A binder for this recombinase family protein faces a site built largely from loops, where exposed hydrophobic side chains lie among acids, arginines and open stretches of backbone. It has to cover the greasy parts without burying polar groups unpartnered. Every structure here is computed, and so is every gain, loss or lack of change in binding.

The target sequence is: MGDVRVAAIASLTPLEELDNDPFLVDTRSQHEMCARWAADKGYVVTRQLRLYGLRPDHQALWADVEDGEVELFVAPNDRVLARAVASVPRFTEECERRGVRLEIAGLDEPLYSSRTKAGVHRRLSMPTAGYDGS

The starting nanobody, numbered sequentially rather than by an antibody scheme, is: QVQLQESGGGLVEAGGSLRLSCLGSGLASILDSMGWFRQAPGKEREFVASIFLIEGITNYADSVKGRFTISRDNAKNTVYLQMSSLKPEDTAVYYCAGKLDGGLIVWGQGTQVTVSS

A model of the two together, with the target as the first chain:
């Protein structure tokens, strides 16, 4: 019996929303929250997803579920999930229909400095856990 | 450090076309998205178009939808804005912008587009 395979959901933020919320543009911290949640459960993150308005009939995503590469989706919180998918209710229904779990990590968002809130902050790219995105 | 340089601005007649380019240099490969904003005299800077560089997903302001097309050439670290059916209302300084993961924004110096009636 192997560890539960988890896809960590982060949301993409369009450029036109640059000054609205430092957490929603911080995909690294969003993925880190998911990874901390998964580690506490003894799960392994196999996919780091970067999503924006994902439609519930997206074929490539569900192929990962069908292939057994993803058994569970985790989002950092409801705000991220709502941006990542086009419709939370329809995404939830599709997960139920396919027997894949959907969880919210629910950890506190990071605190951001005044300089970061002003949009003058550089971040390194996160390594992927073998996922090539779609 | 990432630097953005716009080119392709100029004077064009109404109904005409123009293609803007934005070249990224330095650590430009770490940008997750690029796009265009514009600012006319006396007005606030407004969004025009954006593209997620890996995913290829595009977004447009309603005022340019159907007339402008954003595209990318990741091998050249370049983003293009093809502008068609230009109107005098499109007259502005056009700025390229890029977003790093984590929200840091890089701006170009701007290129003037003037659409004559």
């Amino acid at each position: 019996m192997g560890d539960v395979r988890v896809a960590a959901i982060a949301s993409l933020t369009p450029l036109e929303e640059l000054d609205n919320d430092p957490f929603l543009v911080d995909t690294r911290s969003q993925h880190e929250m998911c990874a901390r949640w998964a580690a506490d459960k003894g799960y392994v993150v196999t996919r780091q997803l970067r999503l924006y308005g994902l439609r519930p009939d997206h074929q490539a995503l569900w192929a990962d579920v069908e292939d057994g590469e993803v058994e569970l989706f985790v989002a950092p919180n409801d705000r991220v999930l709502a941006r990542a998918v086009a419709s939370v209710p329809r995404f939830t229904e599709e997960c139920e229909r396919r027997g894949v779990r959907l969880e919210i990590a629910g950890l506190d968002e990071p605190l951001y400095s005044s300089r970061t809130k002003a949009g003058v902050h550089r971040r390194l790219s996160m390594p992927t856990a073998g996922y090539d995105g779609s | 450090q990432v630097q953005l340089q716009e080119s392709g601005g100029g004077l064009v007649e109404a109904g005409g076309s123009l293609r803007l380019s934005c070249l990224g240099s330095g650590l430009a490969s770490i940008l997750d998205s690029m796009g265009w904003f514009r600012q006319a005299p006396g007005k606030e800077r407004e969004f025009v178009a954006s593209i997620f560089l890996i995913e290829g997903i595009t977004n447009y302001a309603d005022s340019v939808k159907g007339r402008f097309t954003i595209s990318r050439d990741n091998a050249k670290n370049t983003v293009y804005l093809q502008m068609s059916s230009l109107k005098p209302e499109d007259t502005a300084v056009y700025y390229c912008a890029g977003k790093l993961d984590g929200g840091l924004i890089v701006w170009g110096q701007g290129t003037q587009v003037t659409v004559s009636s």

Initially, the nanobody's framework and CDR2 cover the target's Leu12 to Glu16, while CDR3 reaches the target's Val25 and Thr27. All mutations are in the nanobody, and each round is compared with the working design, the best so far.

Round one changes glycine 103 to valine and is predicted to weaken binding. This CDR3 glycine only grazes the target's Val25, and the variant has no reliable docking position. The loop may need glycine's flexibility or small size.

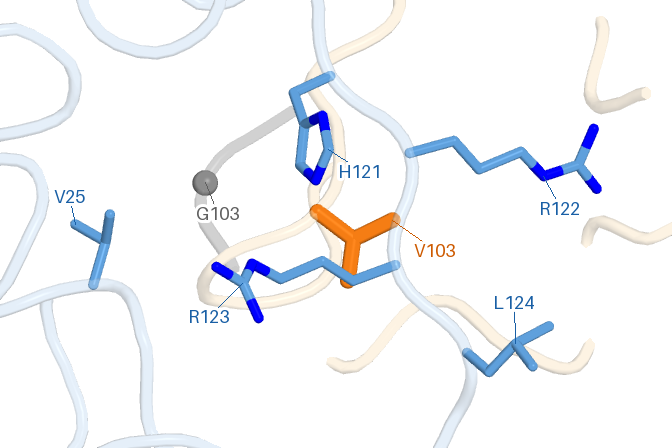
Glycine 103 to valine is overlaid near target Val25 and Arg123, with old side chains gray, new ones orange and target residues blue. The close-ups each come from a single predicted structure, whose polar contacts are dashed; the text follows the consensus of the predictions, so the two can differ.

Next come serine 50 to threonine, leucine 100 to tyrosine, aspartate 101 to leucine and leucine 104 to valine, together expected to reduce affinity. Ser50 and Asp101 had hydrogen-bonded to the target's Glu16 and Thr27, respectively, while neither leucine made steady contact. No convincing complex emerges, and the cause cannot be isolated.

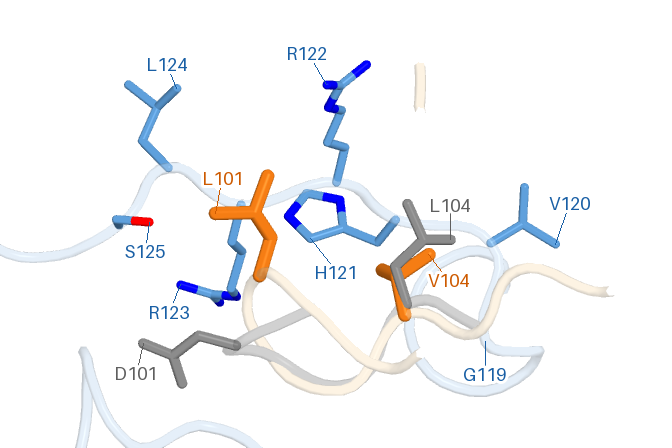
Aspartate 101 to leucine and leucine 104 to valine are overlaid near target residues Gly119 to Ser125.

Phenylalanine 52 to tyrosine, in CDR2, is predicted to leave binding about the same. The phenyl ring lies against the target's Leu12, Thr13, Pro14 and Tyr52. In a shifted pose, tyrosine instead hydrogen-bonds to the target's Glu16, and the gains and losses seem to cancel. Phenylalanine stays.

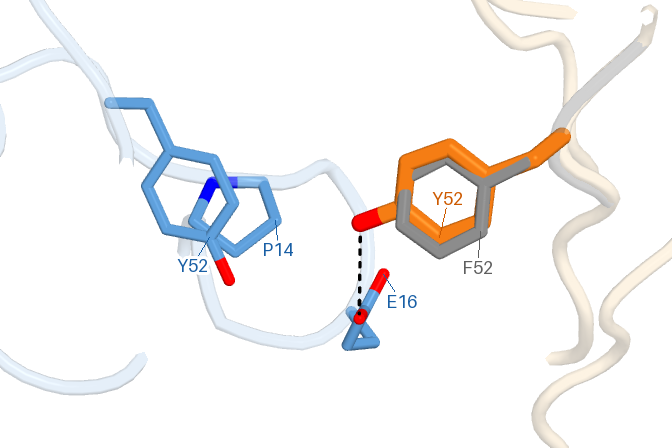
Phenylalanine 52 to tyrosine is shown with target Pro14, Glu16 and Tyr52.

In round four, aspartate 32 to glutamate is expected to enhance affinity greatly. The CDR1 aspartate had no lasting contact, whereas glutamate rests against the target's Leu12 and hydrogen-bonds to its Thr27. The pose adjusts, and the nanobody's Asp101 now pairs backbone to backbone with the target's Thr27 and Arg28 and forms a salt bridge with that arginine. One extra methylene apparently supplies the necessary reach. This becomes the working design.

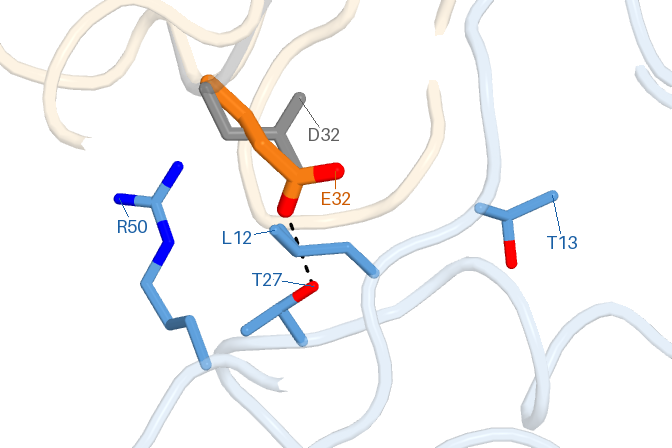
Aspartate 32 to glutamate is shown with target Leu12, Thr13, Thr27 and Arg50.

Combining phenylalanine 52 to arginine, lysine 99 to arginine, glycine 102 to leucine and isoleucine 105 to proline is predicted to impair binding severely. Lys99 had hydrogen-bonded to the backbone of the target's Thr13, and Ile105 had touched its Leu15 and Arg123. The variant finds no dependable pose. Charge on the hydrophobic patch or a constrained CDR3 could be responsible.

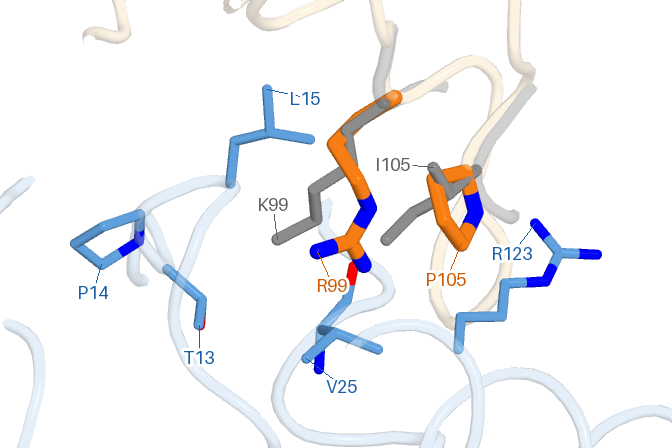
Lysine 99 to arginine and isoleucine 105 to proline are overlaid near target Thr13, Leu15, Val25 and Arg123.

Glycine 98 to tyrosine is predicted to be very harmful. This glycine, at the base of CDR3, just brushes the target's Leu15. With tyrosine the complex cannot be placed confidently, suggesting there is no room for a ring.

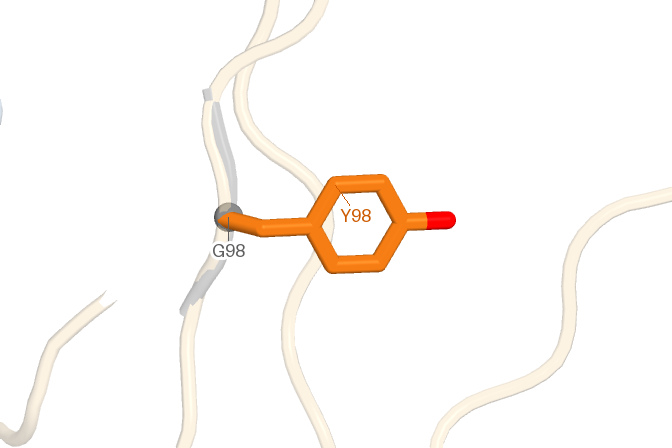
Glycine 98 to tyrosine is overlaid on the earlier pose, with no target residue close enough to draw.

Round seven brings serine 33 to threonine, phenylalanine 52 to tryptophan, alanine 97 to lysine and valine 106 to alanine, and is expected to reduce affinity sharply. Ser33 and Ala97 had skimmed the target's Leu15, and Val106 had no steady partner. Added bulk around Leu15 and the neighbouring patch may explain why no clear pose survives.

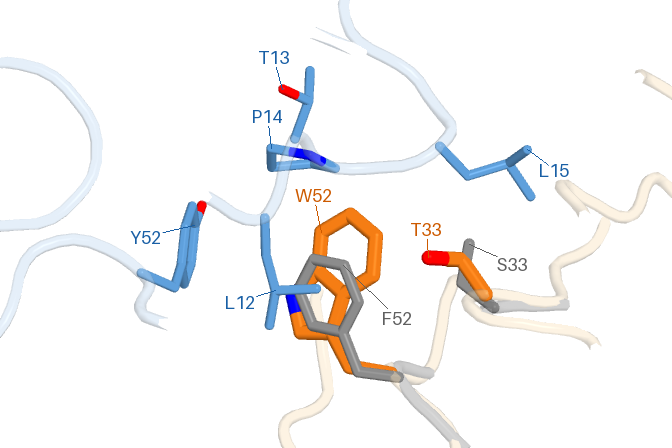
Phenylalanine 52 to tryptophan and serine 33 to threonine are overlaid near target Leu12 to Leu15 and Tyr52.

Phenylalanine 52 to methionine is predicted to be harmless, though no improvement. Methionine keeps only the target's Leu12 from the ring's contacts, but the pose shifts and the nanobody's Phe37 and Lys99 reach the target's Arg122 and Leu18, respectively, perhaps compensating. The working design is unchanged.

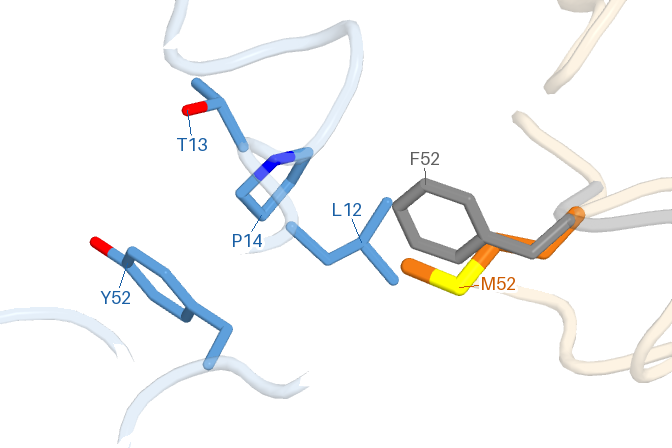
Phenylalanine 52 to methionine is shown with target Leu12, Thr13, Pro14 and Tyr52.

Taken together, glutamate 32 to aspartate, serine 50 to lysine, phenylalanine 52 to tryptophan and glutamate 55 to tyrosine are predicted to weaken binding greatly. The set undoes the extension at position 32, crowds the site beside the target's Leu15 and removes Glu55's salt bridge to the target's Arg50. No trustworthy pose remains to separate these effects.

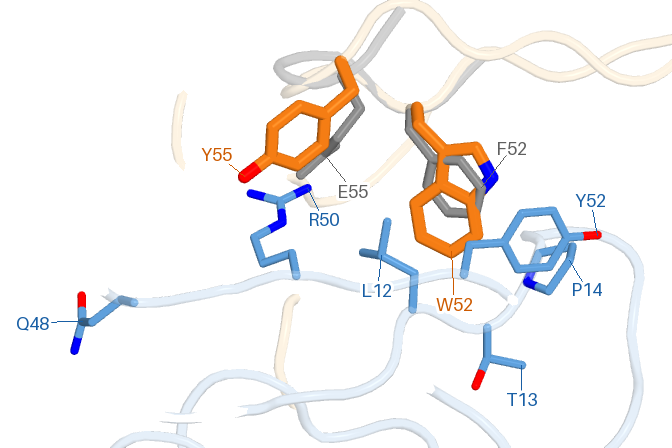
Glutamate 55 to tyrosine and phenylalanine 52 to tryptophan are overlaid near target Leu12, Pro14, Arg50 and Tyr52.

Leucine 104 to aspartate, in CDR3, is predicted to improve binding. Leucine lightly touches the target's Arg123, and aspartate lightly touches its Thr116, so the contacts explain little. An acid may simply suit these basic surroundings better. The mutation is carried forward.

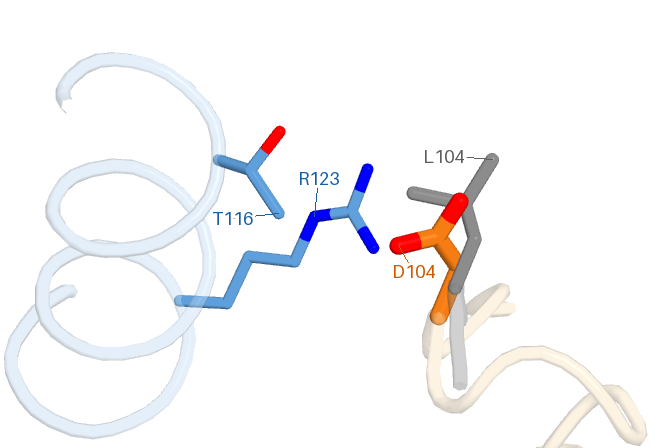
Leucine 104 to aspartate is shown with target Thr116 and Arg123.

With glycine 35 to tyrosine, binding is predicted to weaken markedly. Where the CDR1 glycine hardly met the target's Leu15, tyrosine presses on Pro14 and Leu15 and hydrogen-bonds to the latter's backbone. But the pose moves, separating the nanobody's Ser50 from Leu15 and its Phe52 from the target's Thr13. The new contacts seem to cost an existing fit.

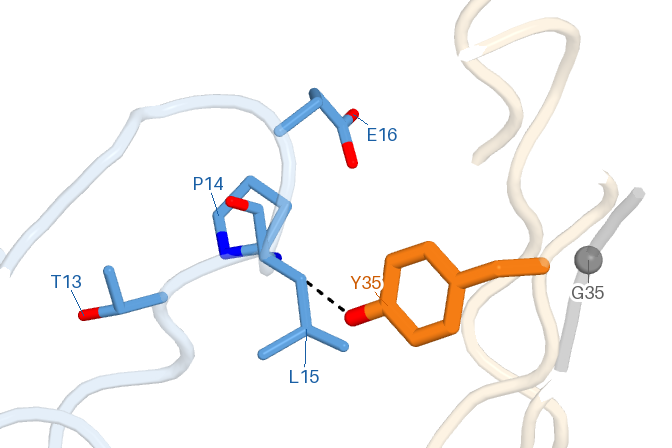
Glycine 35 to tyrosine is shown with target Thr13, Pro14, Leu15 and Glu16.

Round twelve joins phenylalanine 52 to leucine, isoleucine 57 to glutamate, aspartate 101 to glutamate and glycine 102 to methionine, and is expected to reduce affinity substantially. Positions 52 and 57 both let go of the target's Tyr52, with leucine holding only its Leu12. Glu101 keeps the backbone bond to the target's Thr27 but loses both backbone bond and salt bridge to its Arg28. Met102 leans on that arginine, apparently without making up the losses.

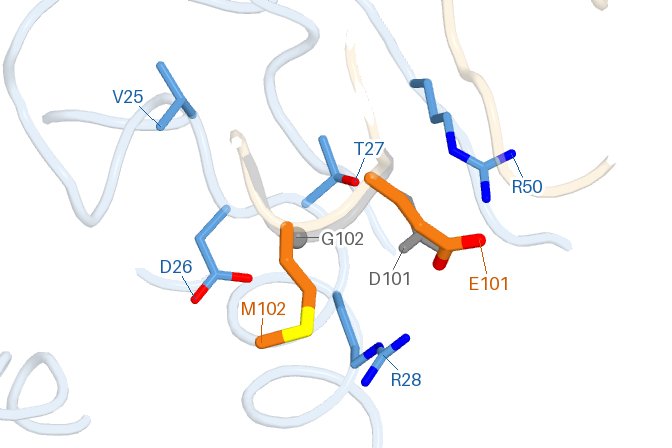
Aspartate 101 to glutamate and glycine 102 to methionine are shown with target Val25 to Arg28 and Arg50.

On its own, aspartate 101 to leucine is predicted to be harmful. Leucine preserves the backbone bonds to the target's Thr27 and Arg28 and still lies against the arginine, but cannot form the salt bridge. That points to the charge mattering, although the nanobody's Ile57 also leaves the target's Tyr52.

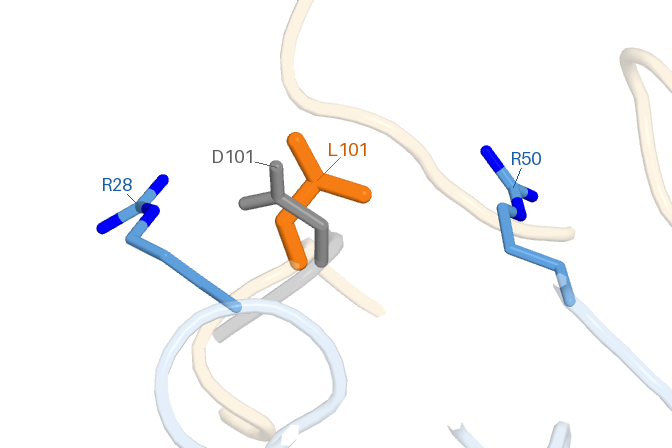
Aspartate 101 to leucine is shown with target Arg28 and Arg50.

Serine 50 to glutamate, phenylalanine 52 to threonine, glycine 98 to alanine and isoleucine 105 to proline are jointly predicted to impair binding badly. The original residues all border the target's Leu12 to Leu15, and the variant has no settled pose. An acid near the target's Glu16 and lost hydrophobic cover are plausible causes.

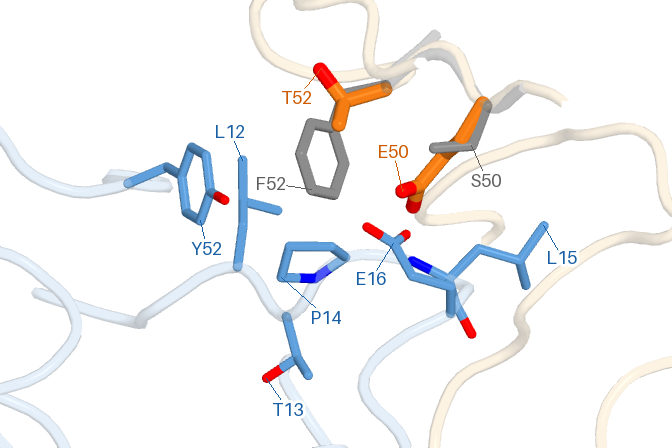
Serine 50 to glutamate and phenylalanine 52 to threonine are overlaid near target Leu12 to Glu16 and Tyr52.

Alanine 28 to threonine, glutamate 55 to tyrosine, lysine 99 to arginine and isoleucine 105 to valine are together predicted to strengthen binding. Tyr55 keeps contact with the target's Leu12 and trades the salt bridge with its Arg50 for a hydrogen bond to that residue's backbone, while the nanobody's Glu32 gains a salt bridge to the same arginine. Lys99 had bonded to the backbone of the target's Val25; Arg99 instead bonds to the backbone at its Pro14 and Glu17, despite the like charge of its Arg123 nearby. Val105 settles against the target's Leu15 and Arg123, and position 28 still makes no steady contact. All four are kept, though none can be credited individually.

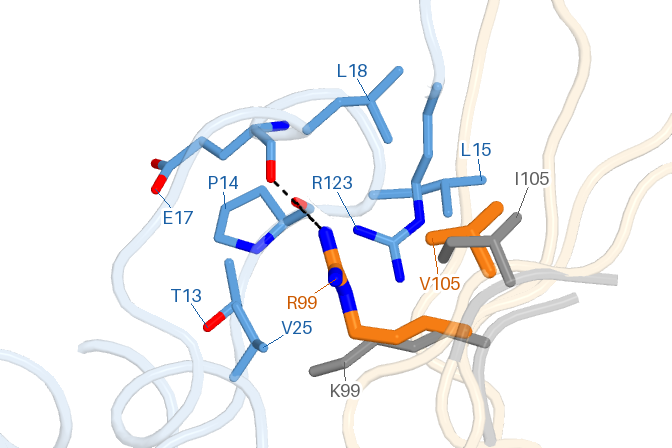
Lysine 99 to arginine and isoleucine 105 to valine are shown with target Pro14, Leu15, Glu17, Val25 and Arg123.

This is the best design overall, with a confidently modelled interface and far stronger predicted binding than the start. It carries Thr28, Glu32, Tyr55, Arg99, Asp104 and Val105: QVQLQESGGGLVEAGGSLRLSCLGSGLTSILESMGWFRQAPGKEREFVASIFLIYGITNYADSVKGRFTISRDNAKNTVYLQMSSLKPEDTAVYYCAGRLDGGDVVWGQGTQVTVSS

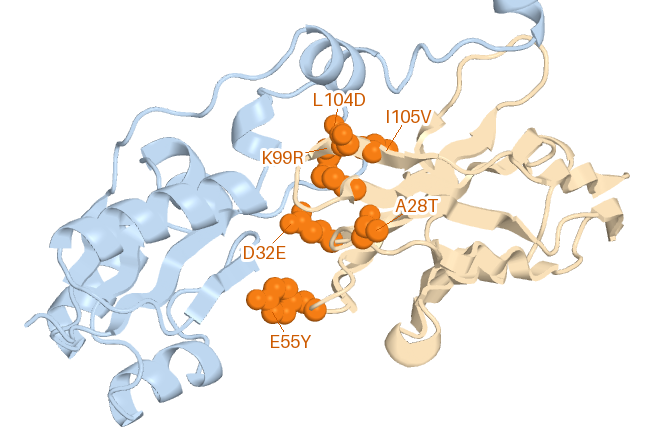
The final complex shows the target in pale blue, the nanobody in pale orange and its changed side chains as orange spheres.

The predictions favor a hydrophobic centre ringed by well-placed acids. Glutamate at nanobody position 32 reaches the target's Thr27 and Arg50, aspartate at 101 pairs with its Arg28, and aspartate at 104 ends up bridging to its Arg123. Phe52 covers the target's Leu12 to Pro14, though tyrosine or methionine does about as well. Phe37 and Val105 enclose the target's Leu15, while the small, polar Ser50 and Asn59 hydrogen-bond to its Glu16. Tyr55 and Arg99, supported only as part of a group, bond to exposed target backbone. The predictions argue against bulky replacements for the nanobody's glycines 35, 98 and 103, and against removing the charge at 101.